Editing a minibinder against an actinomycete ACT domain

The site on this target, an ACT domain-containing protein from Actinomycetes, consists of a helix, a neighbouring strand and the loops leading into them. Many of its side chains are small, so a binder has to fit closely against modest features while compensating any polar groups it takes away from water. All structures and binding outcomes here are computed predictions, not measurements.

Target sequence: MTGDLVMAARNRVLGSRGPRESRYAQLPVLPIGSVSTRYYVSIHVADKPGVLSTVAAEFAKRDISIAEVRQEGVADEGGHPIGARIVVITHRATDAALSDTVAALADLDVVKRVASVLRLEGTAE

Starting binder, 89 residues: SRYARFLERIERAARLSPEERRRVFSEVFRELAEELRSRGGREEFARFVDEALRRASGGRDVLERFDEHYARLFNEMLREFVRFVESLQ

Predicted structure:
Amino acid sequence: MTGDLVMAARNRVLGSRGPRESRYAQLPVLPIGSVSTRYYVSIHVADKPGVLSTVAAEFAKRDISIAEVRQEGVADEGGHPIGARIVVITHRATDAALSDTVAALADLDVVKRVASVLRLEGTAE
Amino acid sequence: SRYARFLERIERAARLSPEERRRVFSEVFRELAEELRSRGGREEFARFVDEALRRASGGRDVLERFDEHYARLFNEMLREFVRFVESLQ
Repeated sequence: MTGDLVMAARNRVLGSRGPRESRYAQLPVLPIGSVSTRYYVSIHVADKPGVLSTVAAEFAKRDISIAEVRQEGVADEGGHPIGARIVVITHRATDAALSDTVAALADLDVVKRVASVLRLEGTAE
Repeated sequence: SRYARFLERIERAARLSPEERRRVFSEVFRELAEELRSRGGREEFARFVDEALRRASGGRDVLERFDEHYARLFNEMLREFVRFVESLQ
């Protein structure tokens, strides 16, 4: 039989292990990534048709509902389009899901950069 | 355009009850997906979603108008887009 358990009590807090690891044996009960808040995300993108849906889909893939979205064109001083800025405000999402979303956004061809990610502490639940 | 009929159905459905609207959206996006899947039309689908949202909101820019109803429409359309993208894999 397997003397599971508890033992791993030890030392290197690293190891996942065993037939089935559990993060509750000696590790913090909840990883930070499981905390849930609303988020404000500002994204600089190419000014192309379809970019809004392409960006927003990354949130939807991770079950993050969008509460508000805005897009505005960005132009140089001569009025020539040089890109767009998308702002997304989410309903409650876990830190882990949001982090995964931001990482995926950064890899999209149409995304120049994720400019800001802010947690919105509030009563909207 | 080739998608004009689809966009007209979306625009009309946006004024229906949530349940009827979701049914019509599902039908329209399914038909669109069938047409585009044989062509690898992921980018074209995304452009359709952006335009469909604009038409469903009466032509207003997202920046000028936002409320929970608009957000619900957007999330409903995004679920169809994600379903399409996943079906390509």

Each round edits the parent sequence, meaning the best binder so far.

Round 1. Arg42Val/Phe81Leu changes a helix 3 arginine with no lasting target contact and a helix 4 ring that rests on target Ser53 and Ala57. On this prediction, the pair would make binding much weaker. No reliable bound arrangement emerges. Leucine may cover the target helix less well than the ring, though the two edits cannot be separated.

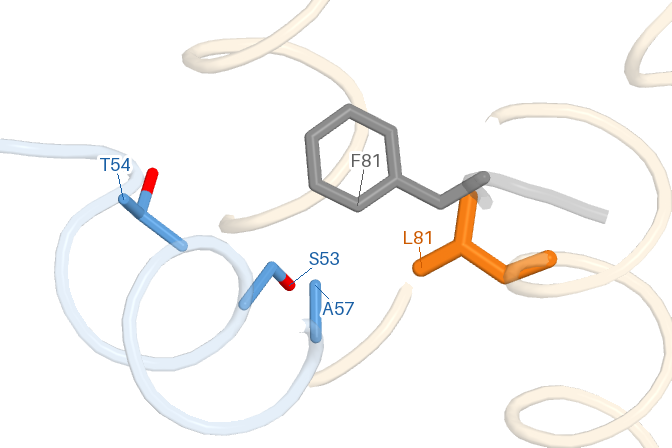
Phe81Leu overlaid on the parent's pose near target Ser53, Thr54 and Ala57, with the old side chain gray, the new one orange and target residues blue. Throughout, dashed lines are the polar contacts of just the one model drawn; a bond that most other predictions lack is treated as absent in the text.

Round 2. Leu63Tyr/Tyr70Lys replaces a loop leucine lying against target Arg70, Gln71 and Glu72, and a helix 4 tyrosine with no steady partner. The predicted binding call is a large gain, and both edits are kept. Tyr63 touches target Arg70, while Lys70 makes no stable contact. Binder Glu43 now meets target Pro49, and binder Leu53 meets target Leu52 and Ser53, while binder Phe74 and Phe81 lose target Leu52 and Ala57, respectively. A broad ring may suit the target strand, but either edit could be responsible.

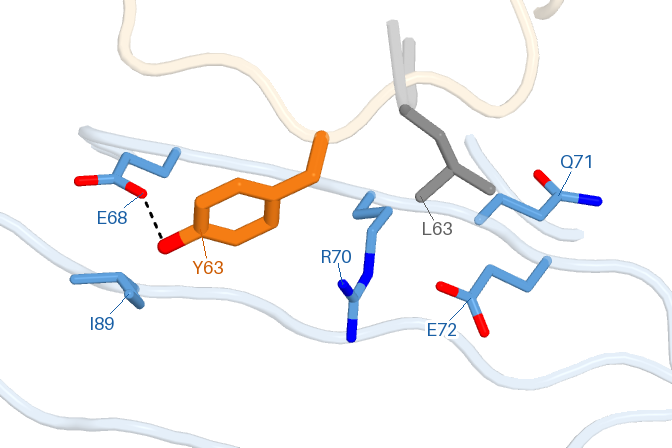
Leu63Tyr with target Glu68, Arg70, Gln71 and Glu72.

Round 3. Arg47Leu/Asp61Asn removes charges from a helix 3 residue touching target Pro49 and a loop residue without steady contact. Predicted binding deteriorates versus the parent sequence. Leu47 still touches target Pro49 and Asn61 finds no partner, so the contacts do not explain the loss.

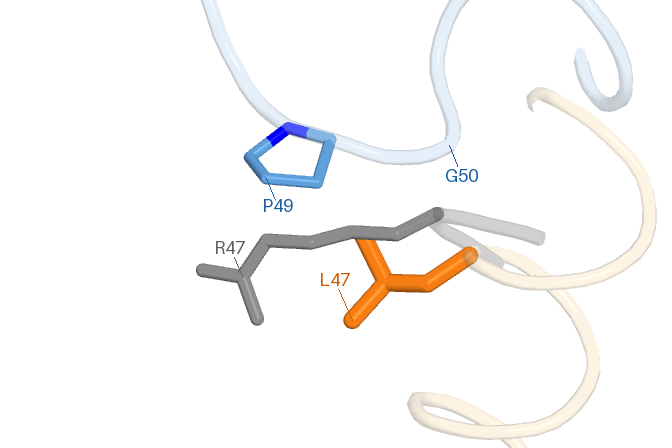
Arg47Leu beside target Pro49 and Gly50.

Round 4. Ile10Val/Arg65Gln trims a helix 1 residue with no regular target contact and neutralizes a loop arginine that grazes target Glu68. On this prediction, the pair would make binding stronger, and both edits carry forward. Neither new residue holds a target contact. Binder Leu53 loses target Leu52, and binder Arg54 loses a hydrogen bond to target Gln71, which leaves the gain unexplained.

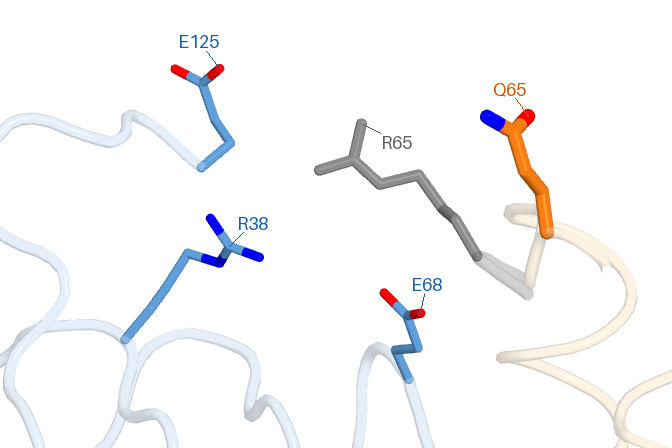
Arg65Gln with target Arg38, Glu68 and Glu125.

Round 5. Ala46Leu/Leu53Pro alters helix 3 residues that touch target Pro49 and Ser53, respectively. The computed binding call is a large loss. The binder has no dependable placement. Proline probably disrupts the helix, and leucine may crowd the target loop, but neither is tested alone.

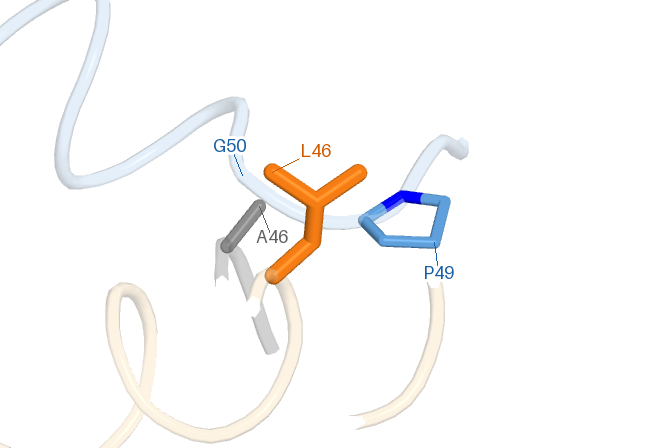
Ala46Leu overlaid on the parent's pose, with target Pro49 and Gly50.

Round 6. Asp50Tyr replaces a helix 3 aspartate that hydrogen-bonds to the backbone of target Gly50, Val51, Leu52 and Ser53, and to that serine's side chain. Modelled binding deteriorates sharply versus the parent sequence. The complex becomes uncertain. These target residues form the start of a helix, where exposed backbone NH groups favor a negative partner. Aspartate likely caps them in a way that bulky, neutral tyrosine cannot.

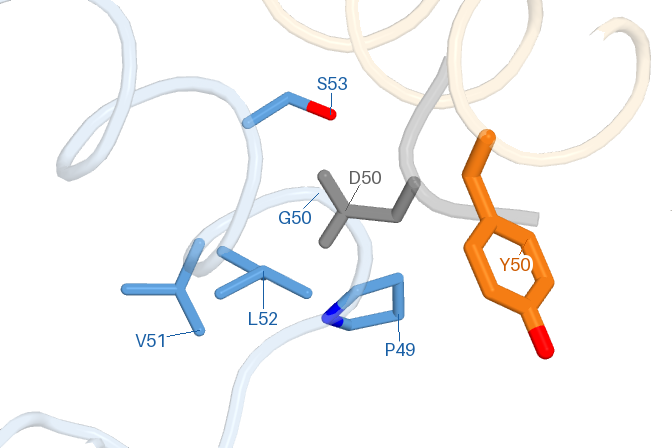
Asp50Tyr with target Pro49 through Ser53.

Round 7. Arg54Asp reverses the charge of a helix 3 residue that only brushes target Leu52 and Gln71. On this prediction, it would make binding much weaker. No convincing complex forms, and such light contacts hardly account for that. One possibility is that a new carboxylate, a turn from binder Asp50, repels it and disturbs the cap.

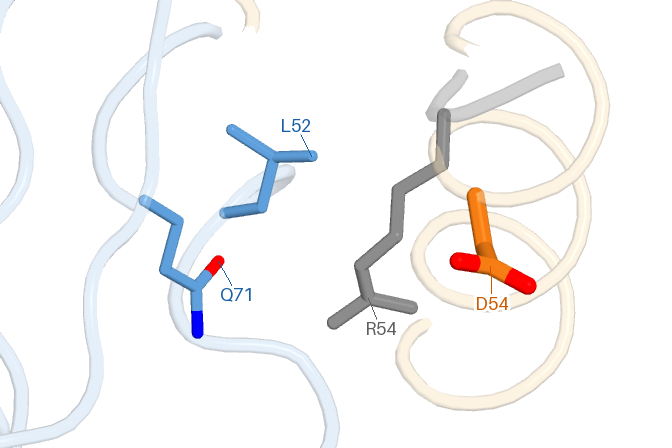
Arg54Asp overlaid on the parent's pose, with target Leu52 and Gln71.

Round 8. Asn75His changes a helix 4 residue that sits against target Ser65 and Ile66 and hydrogen-bonds to the latter's backbone. The predicted binding call is a large loss. The binder's position is left unresolved. Histidine can also form hydrogen bonds, but its larger ring probably cannot match the amide's geometry.

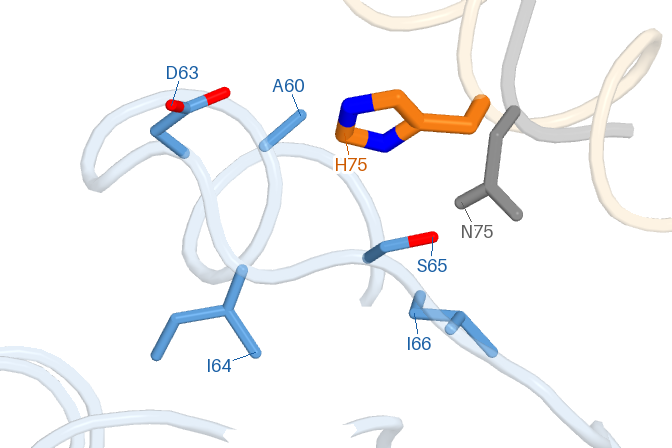
Asn75His near target Ala60, Ile64, Ser65 and Ile66.

Round 9. Leu53Glu puts an acid where the binder's leucine touches target Ser53. Computed binding falls far below that of the parent sequence. There is no trustworthy pose to inspect. Glutamate may be costly to shield from water here, and it also adds negative charge near binder Asp50.

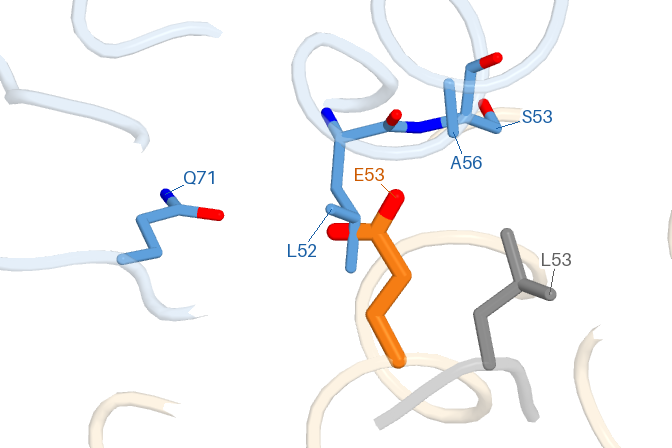
Leu53Glu overlaid on the parent's pose, with target Leu52, Ser53, Ala56 and Gln71.

Round 10. Asp50Met exchanges the aspartate bonded to the start of the target helix for a flexible, nonpolar side chain. On this prediction, it would make binding much weaker. The binder finds no clear placement. Since methionine fares as poorly as tyrosine, the missing carboxylate is a likelier cause than ring bulk.

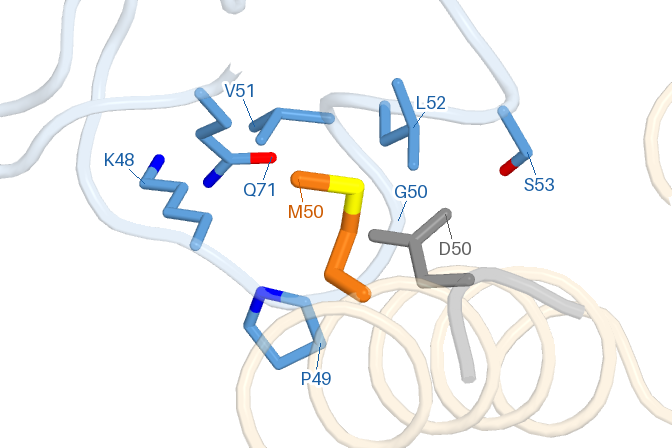
Asp50Met overlaid on the parent's pose, with target Lys48 through Ser53 and Gln71.

Round 11. Leu53Val shortens the binder side chain resting on target Ser53. The predicted binding call is a gain, and the edit joins the parent sequence. Val53 has no steady target contact, and the pose shifts. Binder Ala46, Phe74 and Leu78 pick up target Gly50, Leu52 and Ser53, respectively, while binder Glu43, Phe74 and Leu78 release target Pro49, Ile66 and Ala60. A smaller nonpolar residue may let its neighbours settle, without glutamate's charge or proline's backbone strain.

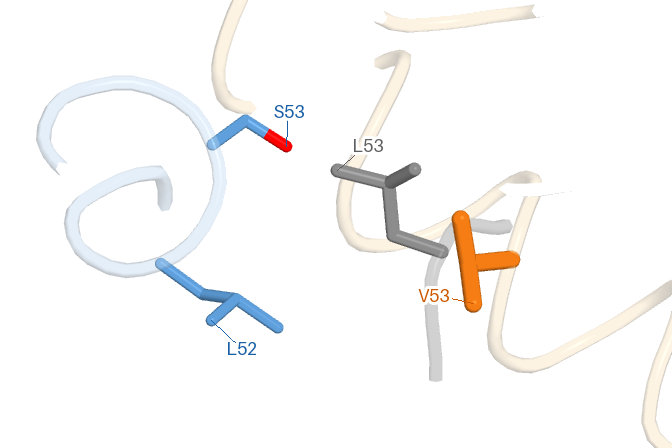
Leu53Val beside target Leu52 and Ser53.

Round 12. Asp50Tyr returns in the new parent sequence, where the aspartate retains its hydrogen bonds to target Gly50 through Ser53. Predicted binding again deteriorates steeply. No reliable complex appears, suggesting that the shifted pose still depends on the cap.

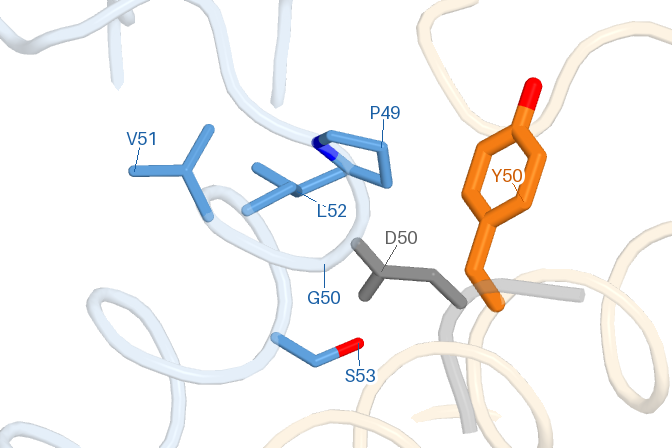
Asp50Tyr with target Pro49, Gly50, Val51, Leu52 and Ser53.

Round 13. Asp50Leu/Val82Ala replaces the capping aspartate and shrinks a helix 4 valine that contacts target Ala57, Ala60 and Lys61. On this prediction, the pair would make binding much weaker. The bound geometry is uncertain. Leucine resembles aspartate in shape, but its side chain cannot accept hydrogen bonds. That could explain the whole loss, leaving the effect of Val82Ala unknown.

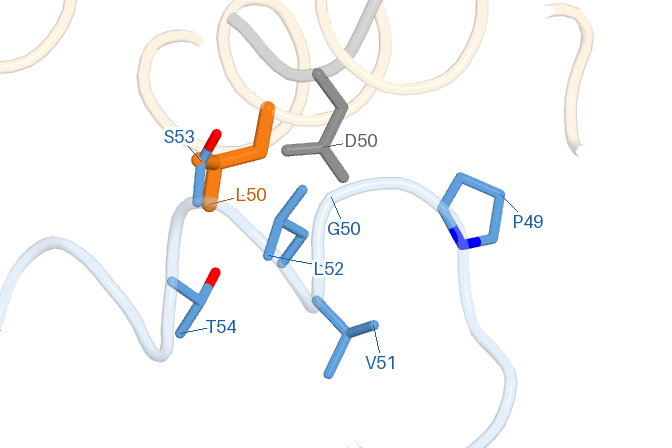
Asp50Leu overlaid on the parent's pose, with target Pro49 through Thr54.

Round 14. Ala46Ser/Ala71Ser adds hydroxyls where helix 3 meets target Gly50 and helix 4 meets target Ala67. The computed binding call is a large loss. No well-defined pose results. Either hydroxyl might be buried without a partner in a close, nonpolar contact.

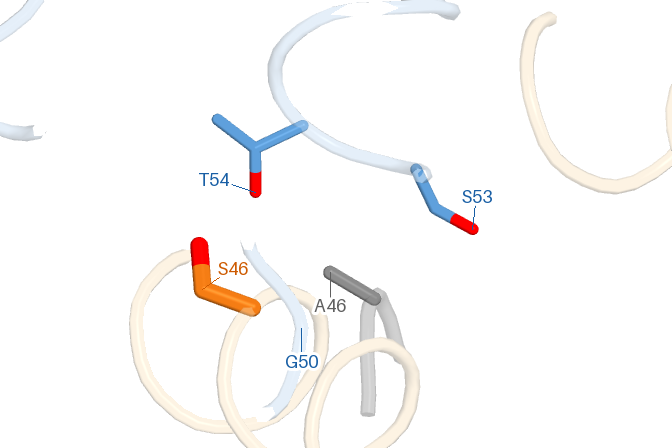
Ala46Ser overlaid on the parent's pose, with target Gly50, Ser53 and Thr54.

Round 15. Phe81Val removes the ring spanning target Ser53 and Ala57. Modelled binding deteriorates greatly versus the parent sequence. The binder cannot be placed with confidence. This edit isolates the position and agrees with round 1: a smaller aliphatic side chain probably cannot bridge these successive turns of the target helix.

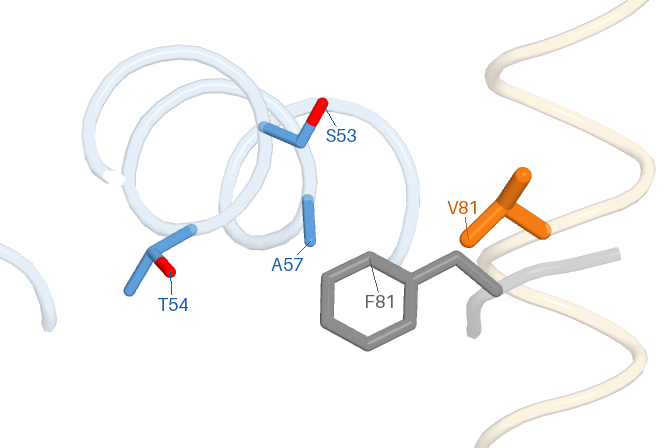
Phe81Val overlaid on the parent's pose, with target Ser53, Thr54 and Ala57.

Round 16. Leu78Val shortens a helix 4 residue lying on target Ser53 and Ala56. On this prediction, it would make binding much weaker. Val78 touches target Ala56 and Ala57 but no longer Ser53, and binder Val82 loses target Ala60. Leucine's reach seems to matter against such small side chains, and valine is also less suited to a helix.

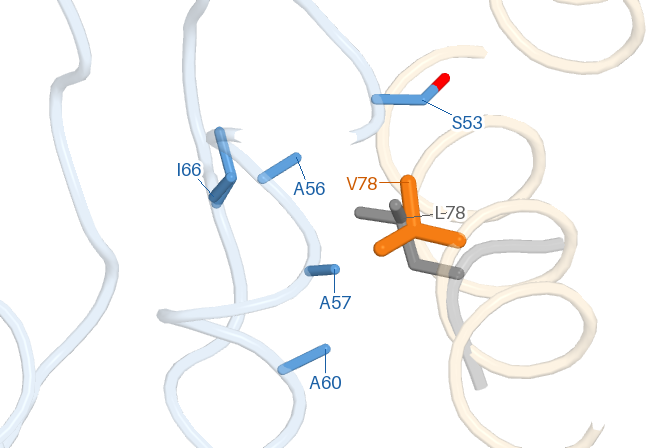
Leu78Val with target Ser53, Ala56, Ala57, Ala60 and Ile66.

Round 17. Ala46Asn/Val82Gly enlarges the residue against target Gly50 and removes the side chain against target Ala57, Ala60 and Lys61. The predicted binding call is a large loss. No settled complex emerges. Asparagine may crowd the target loop, while glycine gives up packing and may loosen helix 4, and their shares are unknown.

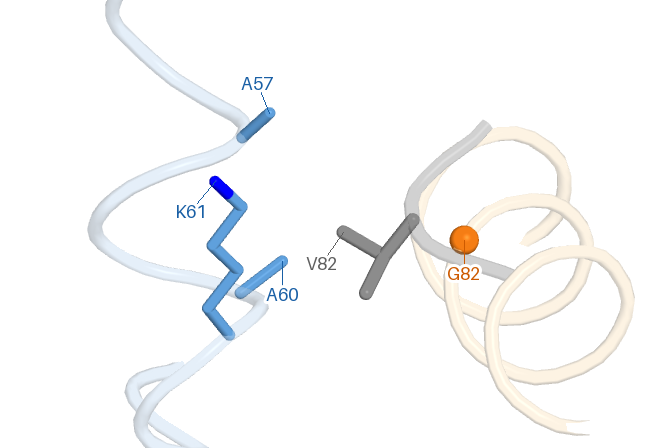
Val82Gly overlaid on the parent's pose, with target Ala57, Ala60 and Lys61.

The best design comes from round 11. It carries Ile10Val/Leu53Val/Leu63Tyr/Arg65Gln/Tyr70Lys and is predicted to bind far better than the start, with a confidently modelled interface.

Final binder: SRYARFLERVERAARLSPEERRRVFSEVFRELAEELRSRGGREEFARFVDEAVRRASGGRDVYEQFDEHKARLFNEMLREFVRFVESLQ

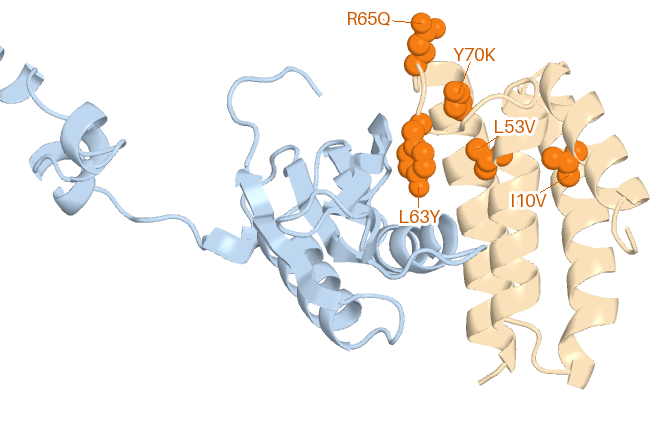
The final complex, with the target pale blue, the binder pale orange and side chains that differ from the start as orange spheres.

The predictions favor a binder that meets the target's backbone with short polar side chains: Asp50 at the start of the target helix and Asn75 at target Ile66. Along that helix they favor nonpolar side chains with reach, as in binder Leu78 and Phe81, with the unedited Phe74 alongside. Binder Tyr63 ends up covering target Leu52, Val69, Arg70 and Gln71, while binder Phe66 lies on the same strand. Support for binder Tyr63, the small Ala46 and Ala71, and the nonpolar Val82 comes only from paired edits.

At binder position 53, the predictions prefer compact valine to leucine. They argue against losing the Asp50 carboxylate, placing acids nearby at binder positions 53 or 54, exchanging Asn75 for histidine, and shortening Leu78 or Phe81.